A phenylalanine sits on a helix of phytoene synthase from Novosphingobium, in a site lined with leucines and prolines and edged with arginines. The binder under review is a 63-residue minibinder that meets this surface with two helices and the loop between them.

Target: MEQTSSDLELSPPERLAVLYAPRRLQALWEGFLLLDRRLADAAREGRDPLMIQLRLAWWRDRFEQPAAQWPLGEPLLTVLRAWDDERAALRAMVDGWEARIVGEDGGTELGKARVEAVCALGRLSGVRPDDAVRRAAAEWLGLDPPGASPPILPGGLRPLVILRGMALREAAGRPGGPVREFLAILRLGLLGR

Starting design: MTPDEEEVAEMRETLEIMRELLRRGKLPGANRPLDEDLKAQLRKDIAAYEAKYRREVERVRRQ

Modelled complex:
């Protein structure tokens, strides 16, 4: 029987967030978000630790090679071709997942790797990552509590504004349910704050 | 108008906005139209919210 790919697909809020990126940059966001989900699944608690390490090693080896050498049979690698110049940031995410699950470091390395991957996404987008970008990423990922005011971000990073806002809403218990969440995404996407 | 009646009116307006966005197939300010999977999710959310709205209308009416 056919298994759907929905377990490894972006959630509707994430898909909405990506729509607010410039079209040329949407693959960068899709690839990043999908990769993190794929690595989380590969490293899922309860799997055999050897199998976790083998699956993570496969991804690590890909990111040690130029995108031109990546196999064609993995569709996520096709999406990730736009990350060729920042493969080291993707490799660091693999290392972070391994450190969390096999090394049991509490997610410290993964948190840093995810923030640096957002900075790498900024560089690929033509945006110089600064303290505002790093702060927004850390707030999105739950590494830091939100500051007194939201960071000001360039338009090319509008999905980060939305993803941060969604994480804050999640921490607040998602008041008003899915429709209010949709309206919040719309406001963040349109207004940037 | 009572606070409950104001909430019901707000729910009605929200439904109208959601239906219009679905009809247009594109969110204001977005750089790509909604795909069919997103439209399907939006239809599901609208239907659930409309059911909630109708329950609230009935609750307020009985007061």

All structures and outcomes here are computed, so every verdict rests on prediction and none on experiment.

That phenylalanine is the target's F182. In the starting design it is covered by M18 and L21 of the binder's first helix, L27 of the loop and L42 of the second helix. The binder's loop also runs along the target's L19 and Y20. Each step is compared with the working design, the best variant up to that point, and changed positions always belong to the binder.

Step 1, L to I at position 21 with D to E at position 37, is predicted to be beneficial for binding. On the first helix, I21 keeps the leucine's contact with the target's F182 and also reaches its L186. On the second helix, E37 preserves the salt bridge to the target's R15, though it lies near the like-charged E9. Elsewhere, the binder's T14 gains the target's L183, L27 gains the target's L16 and L186, and Q41 slips off the target's P12. Wider nonpolar coverage may explain the improvement, but neither change is tested alone. Both enter the working design.

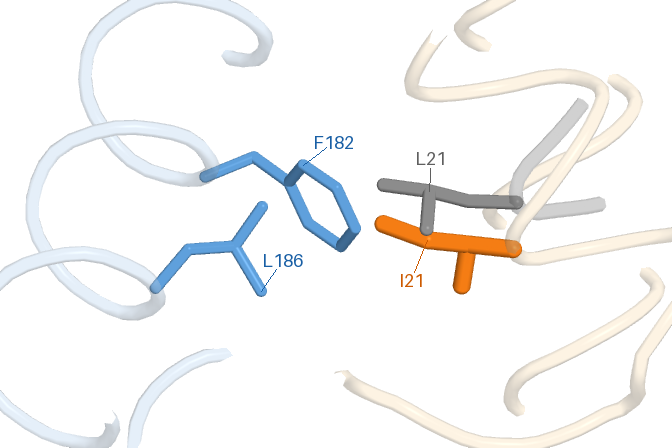
L to I at position 21, with the old side chain in gray, the new one in orange and the target's F182 and L186 in blue. These views use one predicted model apiece and draw its polar contacts as dashes; the text counts only contacts that most of the models share.

Under step 2, L to W at position 27, R to Q at position 32 and L to V at position 42, predicted affinity goes down sharply. Beforehand, the loop's L27 nestles among the target's L16, Y20, F182 and L186, R32 hydrogen-bonds to the target's Q26, and L42 rests on F182. The variant cannot be placed reliably, so its contacts are unknown. Tryptophan may be too large for the leucine's niche, and valine may fall short of F182. The changes are dropped.

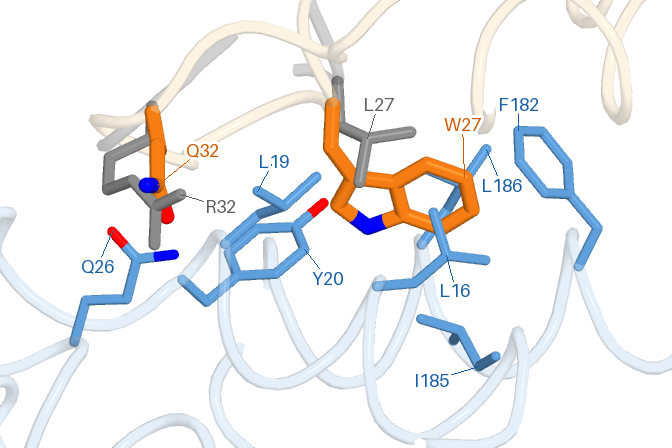
L to W at position 27 and R to Q at position 32, laid onto the earlier pose near the target's L16, Y20, Q26, F182 and L186.

When step 3 puts Q to T at position 41, D to W at position 45 and Y to R at position 49 into the second helix, modelled affinity rises. D45 only grazes the target's P178 and V179, whereas W45 lies against its P12, L16, P178 and F182. T41 settles on P12, where the glutamine has no lasting partner. R49 keeps the tyrosine's contact with V179 but brings a positive charge near the target's R180. A broad ring plausibly suits this nonpolar patch better than a carboxylate, although its share of the gain is not isolated. All three changes are carried forward.

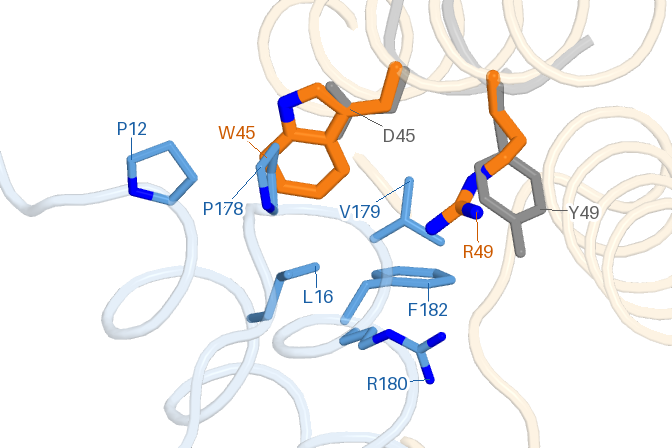
D to W at position 45 and Y to R at position 49, with the target's P12, L16, P178, V179, R180 and F182.

Step 4 makes L to V at position 34 and D to S at position 35, which on this prediction would leave binding much weaker. In the loop, L34 only brushes the target's L16 and L19, while D35 forms a salt bridge with its R15. Neither replacement holds a steady contact. The binder's M18, I21 and L27 also lose their respective contacts with the target's F182, L186 and L16. Both the missing charge pair and a shift in the loop could contribute. The working design stays as it is.

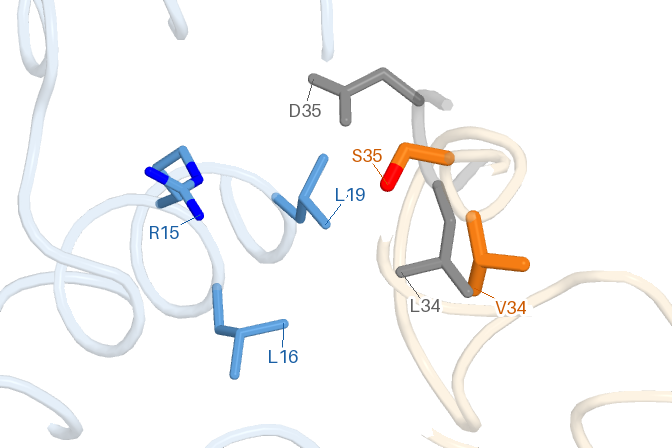
L to V at position 34 and D to S at position 35, beside the target's R15, L16 and L19.

Following step 5, E to Y at position 10, M to V at position 18 and W to F at position 45, the complex shows severely impaired binding in the prediction. E10, on the first helix, has no stable target partner in the working design. M18, however, covers the target's V179 and F182, and W45 spans the patch from its P12 to F182. No dependable arrangement emerges for the variant. Shrinking two side chains around F182 is a plausible cause, and none of the changes is kept.

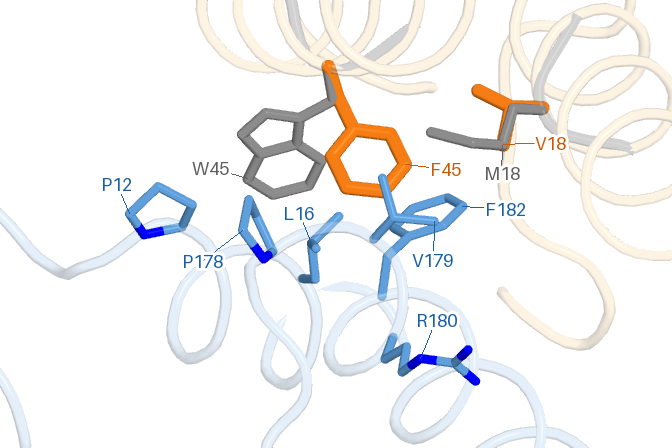
W to F at position 45 and M to V at position 18, overlaid on the earlier pose with the target's P12, L16, P178, V179 and F182.

Step 6, T to V at position 14, A to I at position 30 and R to Q at position 32, is expected to be detrimental to binding. The partners change little. V14 still meets the target's L183, and I30 its L19 and Y20. Q32 retains the arginine's contacts with the target's L19 and R23 and the hydrogen bond to Q26, though it stops packing against Q26. The binder's L27 also loses the target's L186. These small differences do not clearly explain the decline, and the variant is set aside.

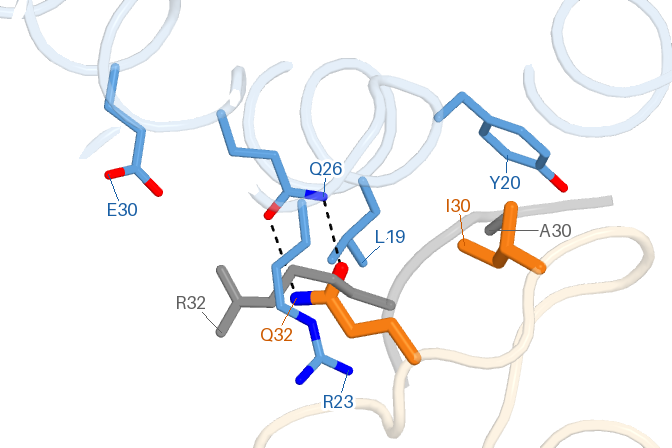
R to Q at position 32 and A to I at position 30, with the target's L19, Y20, R23, Q26 and E30.

Under step 7, L to A at position 27 and L to K at position 38, computed affinity drops steeply. L27 touches the target's L16, L19, Y20, F182 and L186, while L38, on the second helix, lies against its R15, L16 and L19. The variant has no trustworthy bound structure. Alanine probably leaves a hollow, and lysine would bring a positive charge to two leucines and an arginine. Either could account for the loss, and both leucines stay.

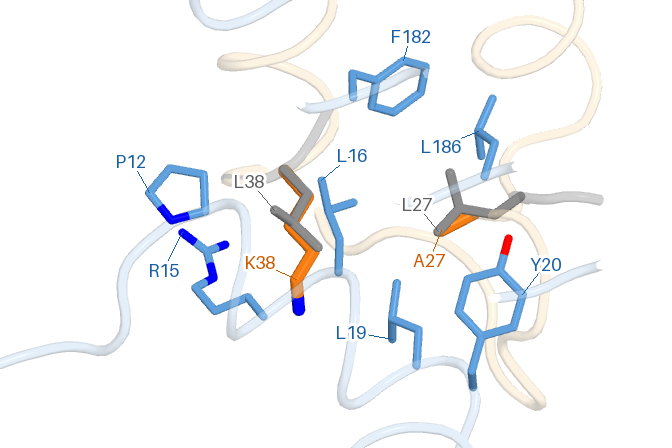
L to A at position 27 and L to K at position 38, superimposed on the earlier pose among the target's R15, L16, L19, Y20, F182 and L186.

When step 8 puts A to W at position 30, L to M at position 34 and D to Q at position 35 into the loop, predicted affinity falls a long way. The small A30 sits against the target's L19 and Y20, where tryptophan may not fit. L34 makes only glancing contact, and glutamine cannot reproduce the salt bridge from D35 to the target's R15. The variant's placement is uncertain, so these explanations remain inferences. Nothing is carried forward.

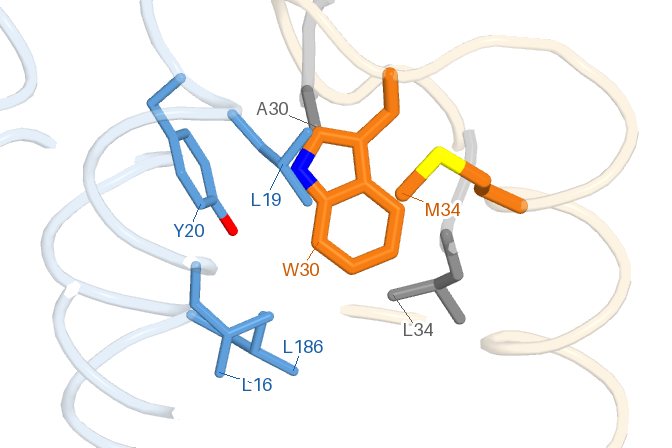
A to W at position 30 and L to M at position 34, near the target's L16, L19, Y20 and L186.

Step 9 makes W to Y at position 45 and R to V at position 49, which as modelled would weaken binding greatly. Y45 keeps the target's P178 and F182 and picks up V179, but gives up P12 and L16. V49 still touches V179 and no longer places a charge by the target's R180, while the binder's T14 loses the target's L183. A single ring seems too small to bridge the two sides of the site as tryptophan does, though the valine may share responsibility. The working design is unchanged.

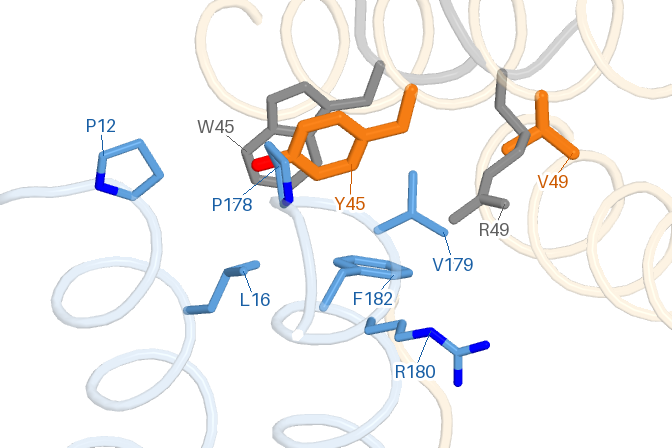
W to Y at position 45 and R to V at position 49, with the target's P12, L16, P178, V179, R180 and F182.

Following step 10, N to L at position 31, P to I at position 33 and L to F at position 34, the complex shows far poorer predicted binding. The loop's N31 makes a main-chain hydrogen bond with the target's L19, bonds to the backbone of its Y20 and A21, and rests on A21 and P22. The binder's P33 and L34 scarcely reach the target. The variant finds no convincing position. A leucine side chain cannot supply the amide's hydrogen bonds, and removing proline may loosen the loop. These changes are discarded.

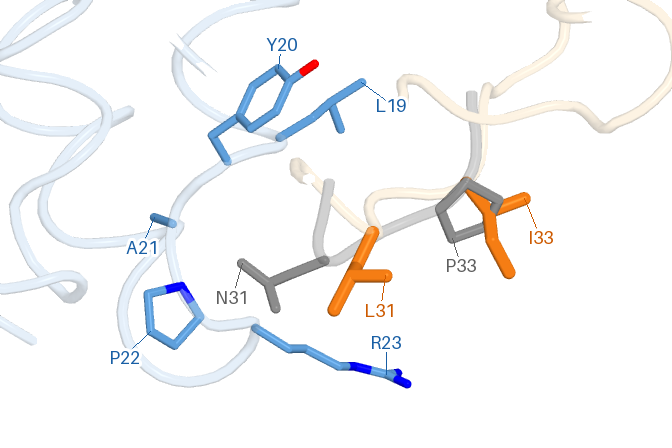
N to L at position 31 and P to I at position 33, laid onto the earlier pose along the target's L19, Y20, A21, P22 and R23.

Step 11, R to Y at position 49, is predicted to benefit binding. Both side chains lie on the target's V179, but tyrosine does so without putting a like charge next to its R180, which is the likely advantage. The change restores the starting residue and joins the working design. It also implies that the gain in step 3 comes from T41, W45 or both, in spite of the arginine.

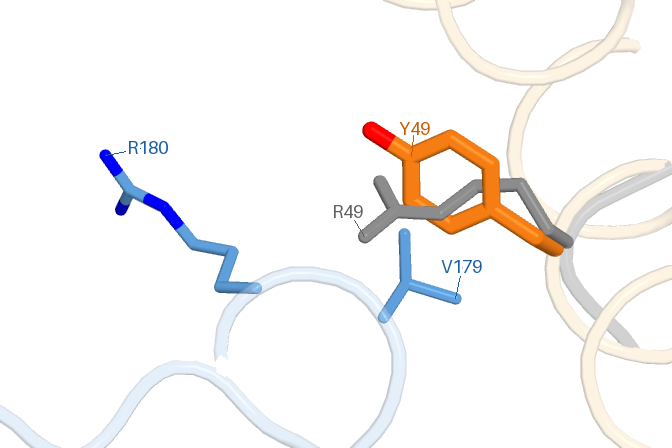
R to Y at position 49, beside the target's V179 and R180.

Under step 12, M to V at position 18, L to V at position 27 and R to Y at position 32, modelled affinity goes down heavily. The binder's M18 and L27 both cover the target's F182, and R32 lies along its L19, R23 and Q26, bonding to Q26. Tyrosine would remove the like-charge pairing with R23, but any such relief is outweighed. No reliable new contacts can be read, although the short, branched valines may well leave F182 poorly covered. None of the three is adopted.

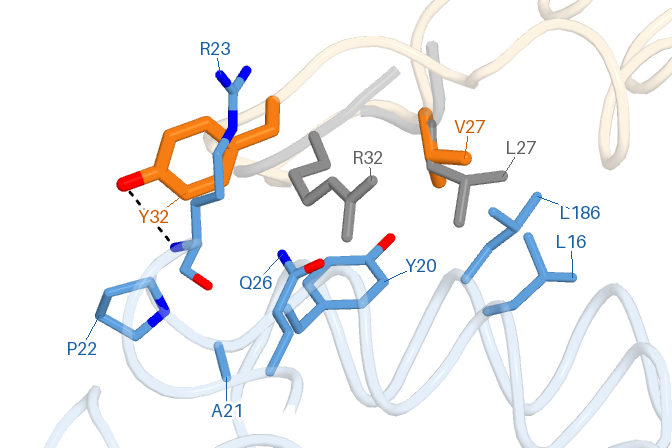
R to Y at position 32 and L to V at position 27, with the target's L16, Y20, R23, Q26 and L186.

When step 13 puts T to E at position 41 and W to F at position 45 into the binder, expected affinity falls sharply. T41 and W45 share the target's P12, and W45 extends to its L16, P178 and F182. The prediction leaves the variant's position unresolved. Glutamate may sit poorly against a nonpolar proline, and phenylalanine may lack the necessary reach, as tyrosine appears to in step 9. The working design keeps T41 and W45.

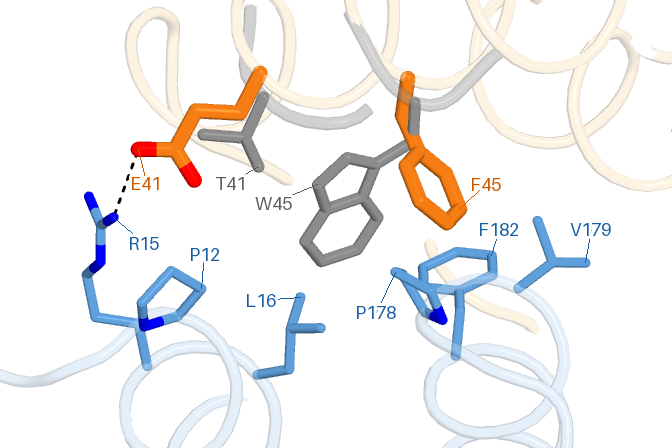
W to F at position 45 and T to E at position 41, near the target's P12, R15, L16, P178, V179 and F182.

Step 14 makes N to M at position 31, L to F at position 38 and W to D at position 45, which on this prediction would make binding much weaker. With no credible pose for the variant, only the old contacts offer clues. Methionine forfeits the side-chain hydrogen bond to the backbone of the target's Y20, phenylalanine may crowd its R15, L16 and L19, and aspartate returns a charge to the patch beside F182. Their effects cannot be separated, and all are left out.

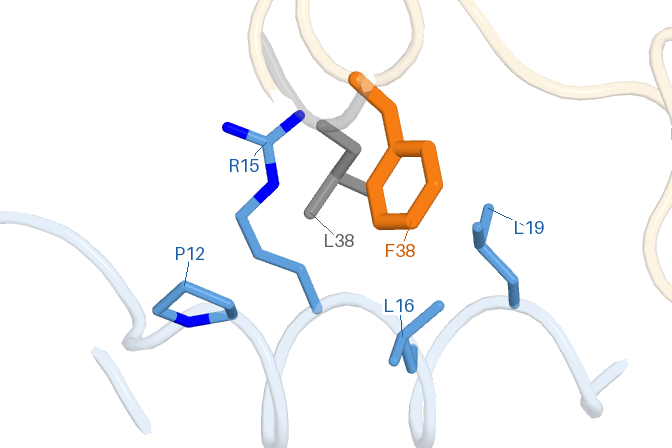
L to F at position 38, with the target's P12, R15, L16 and L19.

Following step 15, L to I at position 34, the modelled complex shows impaired binding. L34 skims the target's L16 and L19, whereas I34 skims only L19, and the binder's L38 gains the target's P12. Such light contacts explain little. Branching next to the backbone may disturb the loop's shape, an inference that also fits the valine in step 4. The methionine and phenylalanine variants lack that branching, but carry other changes that could explain their losses. Leucine is retained.

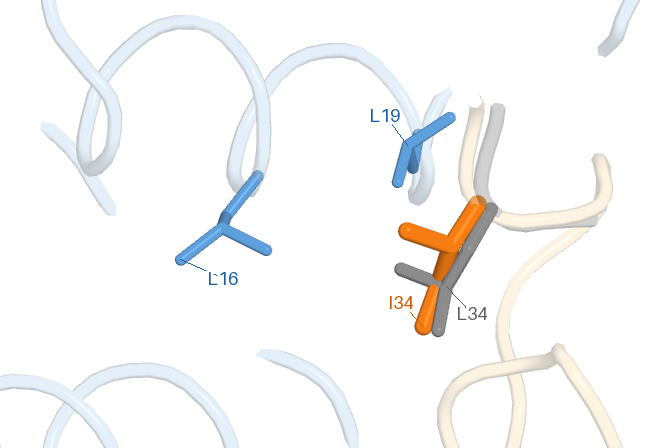
L to I at position 34, beside the target's L16 and L19.

The best design overall is the one from step 11. It differs from the start by L to I at position 21, D to E at position 37, Q to T at position 41 and D to W at position 45. Its predicted binding is far better than the starting design's, and its interface is modelled with confidence.

Final design: MTPDEEEVAEMRETLEIMREILRRGKLPGANRPLDEELKATLRKWIAAYEAKYRREVERVRRQ

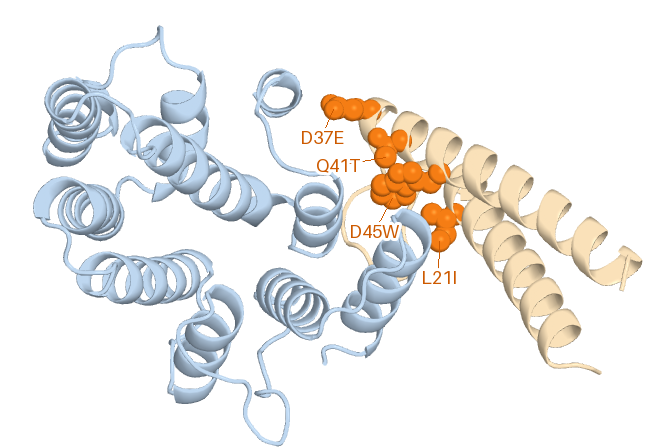
The whole final complex, with the target in pale blue, the binder in pale orange and the side chains that differ from the start as orange spheres.

The predictions favor a binder that surrounds the target's F182 with nonpolar side chains: M18 and I21 on the first helix, L27 in the loop, and L42 and W45 on the second helix. L27 and W45 both reach across to the target's L16, tying the two sides of the site together. Around them, the favored design sets L38 against the target's L16 and L19, a compact T41 on its P12 and an uncharged Y49 on its V179. Polar anchoring comes from N31 bonding to the target's backbone, R32 bonding to its Q26, and the acidic D35 and E37 pairing with its R15.

The clearest things to avoid, each tested alone, are arginine at position 49 and isoleucine at position 34. Evidence from combined changes also argues against smaller side chains at positions 18 and 45, replacing the leucines at 27 and 38, adding bulk at 30, and giving up the amide at 31 or the negative charge at 35.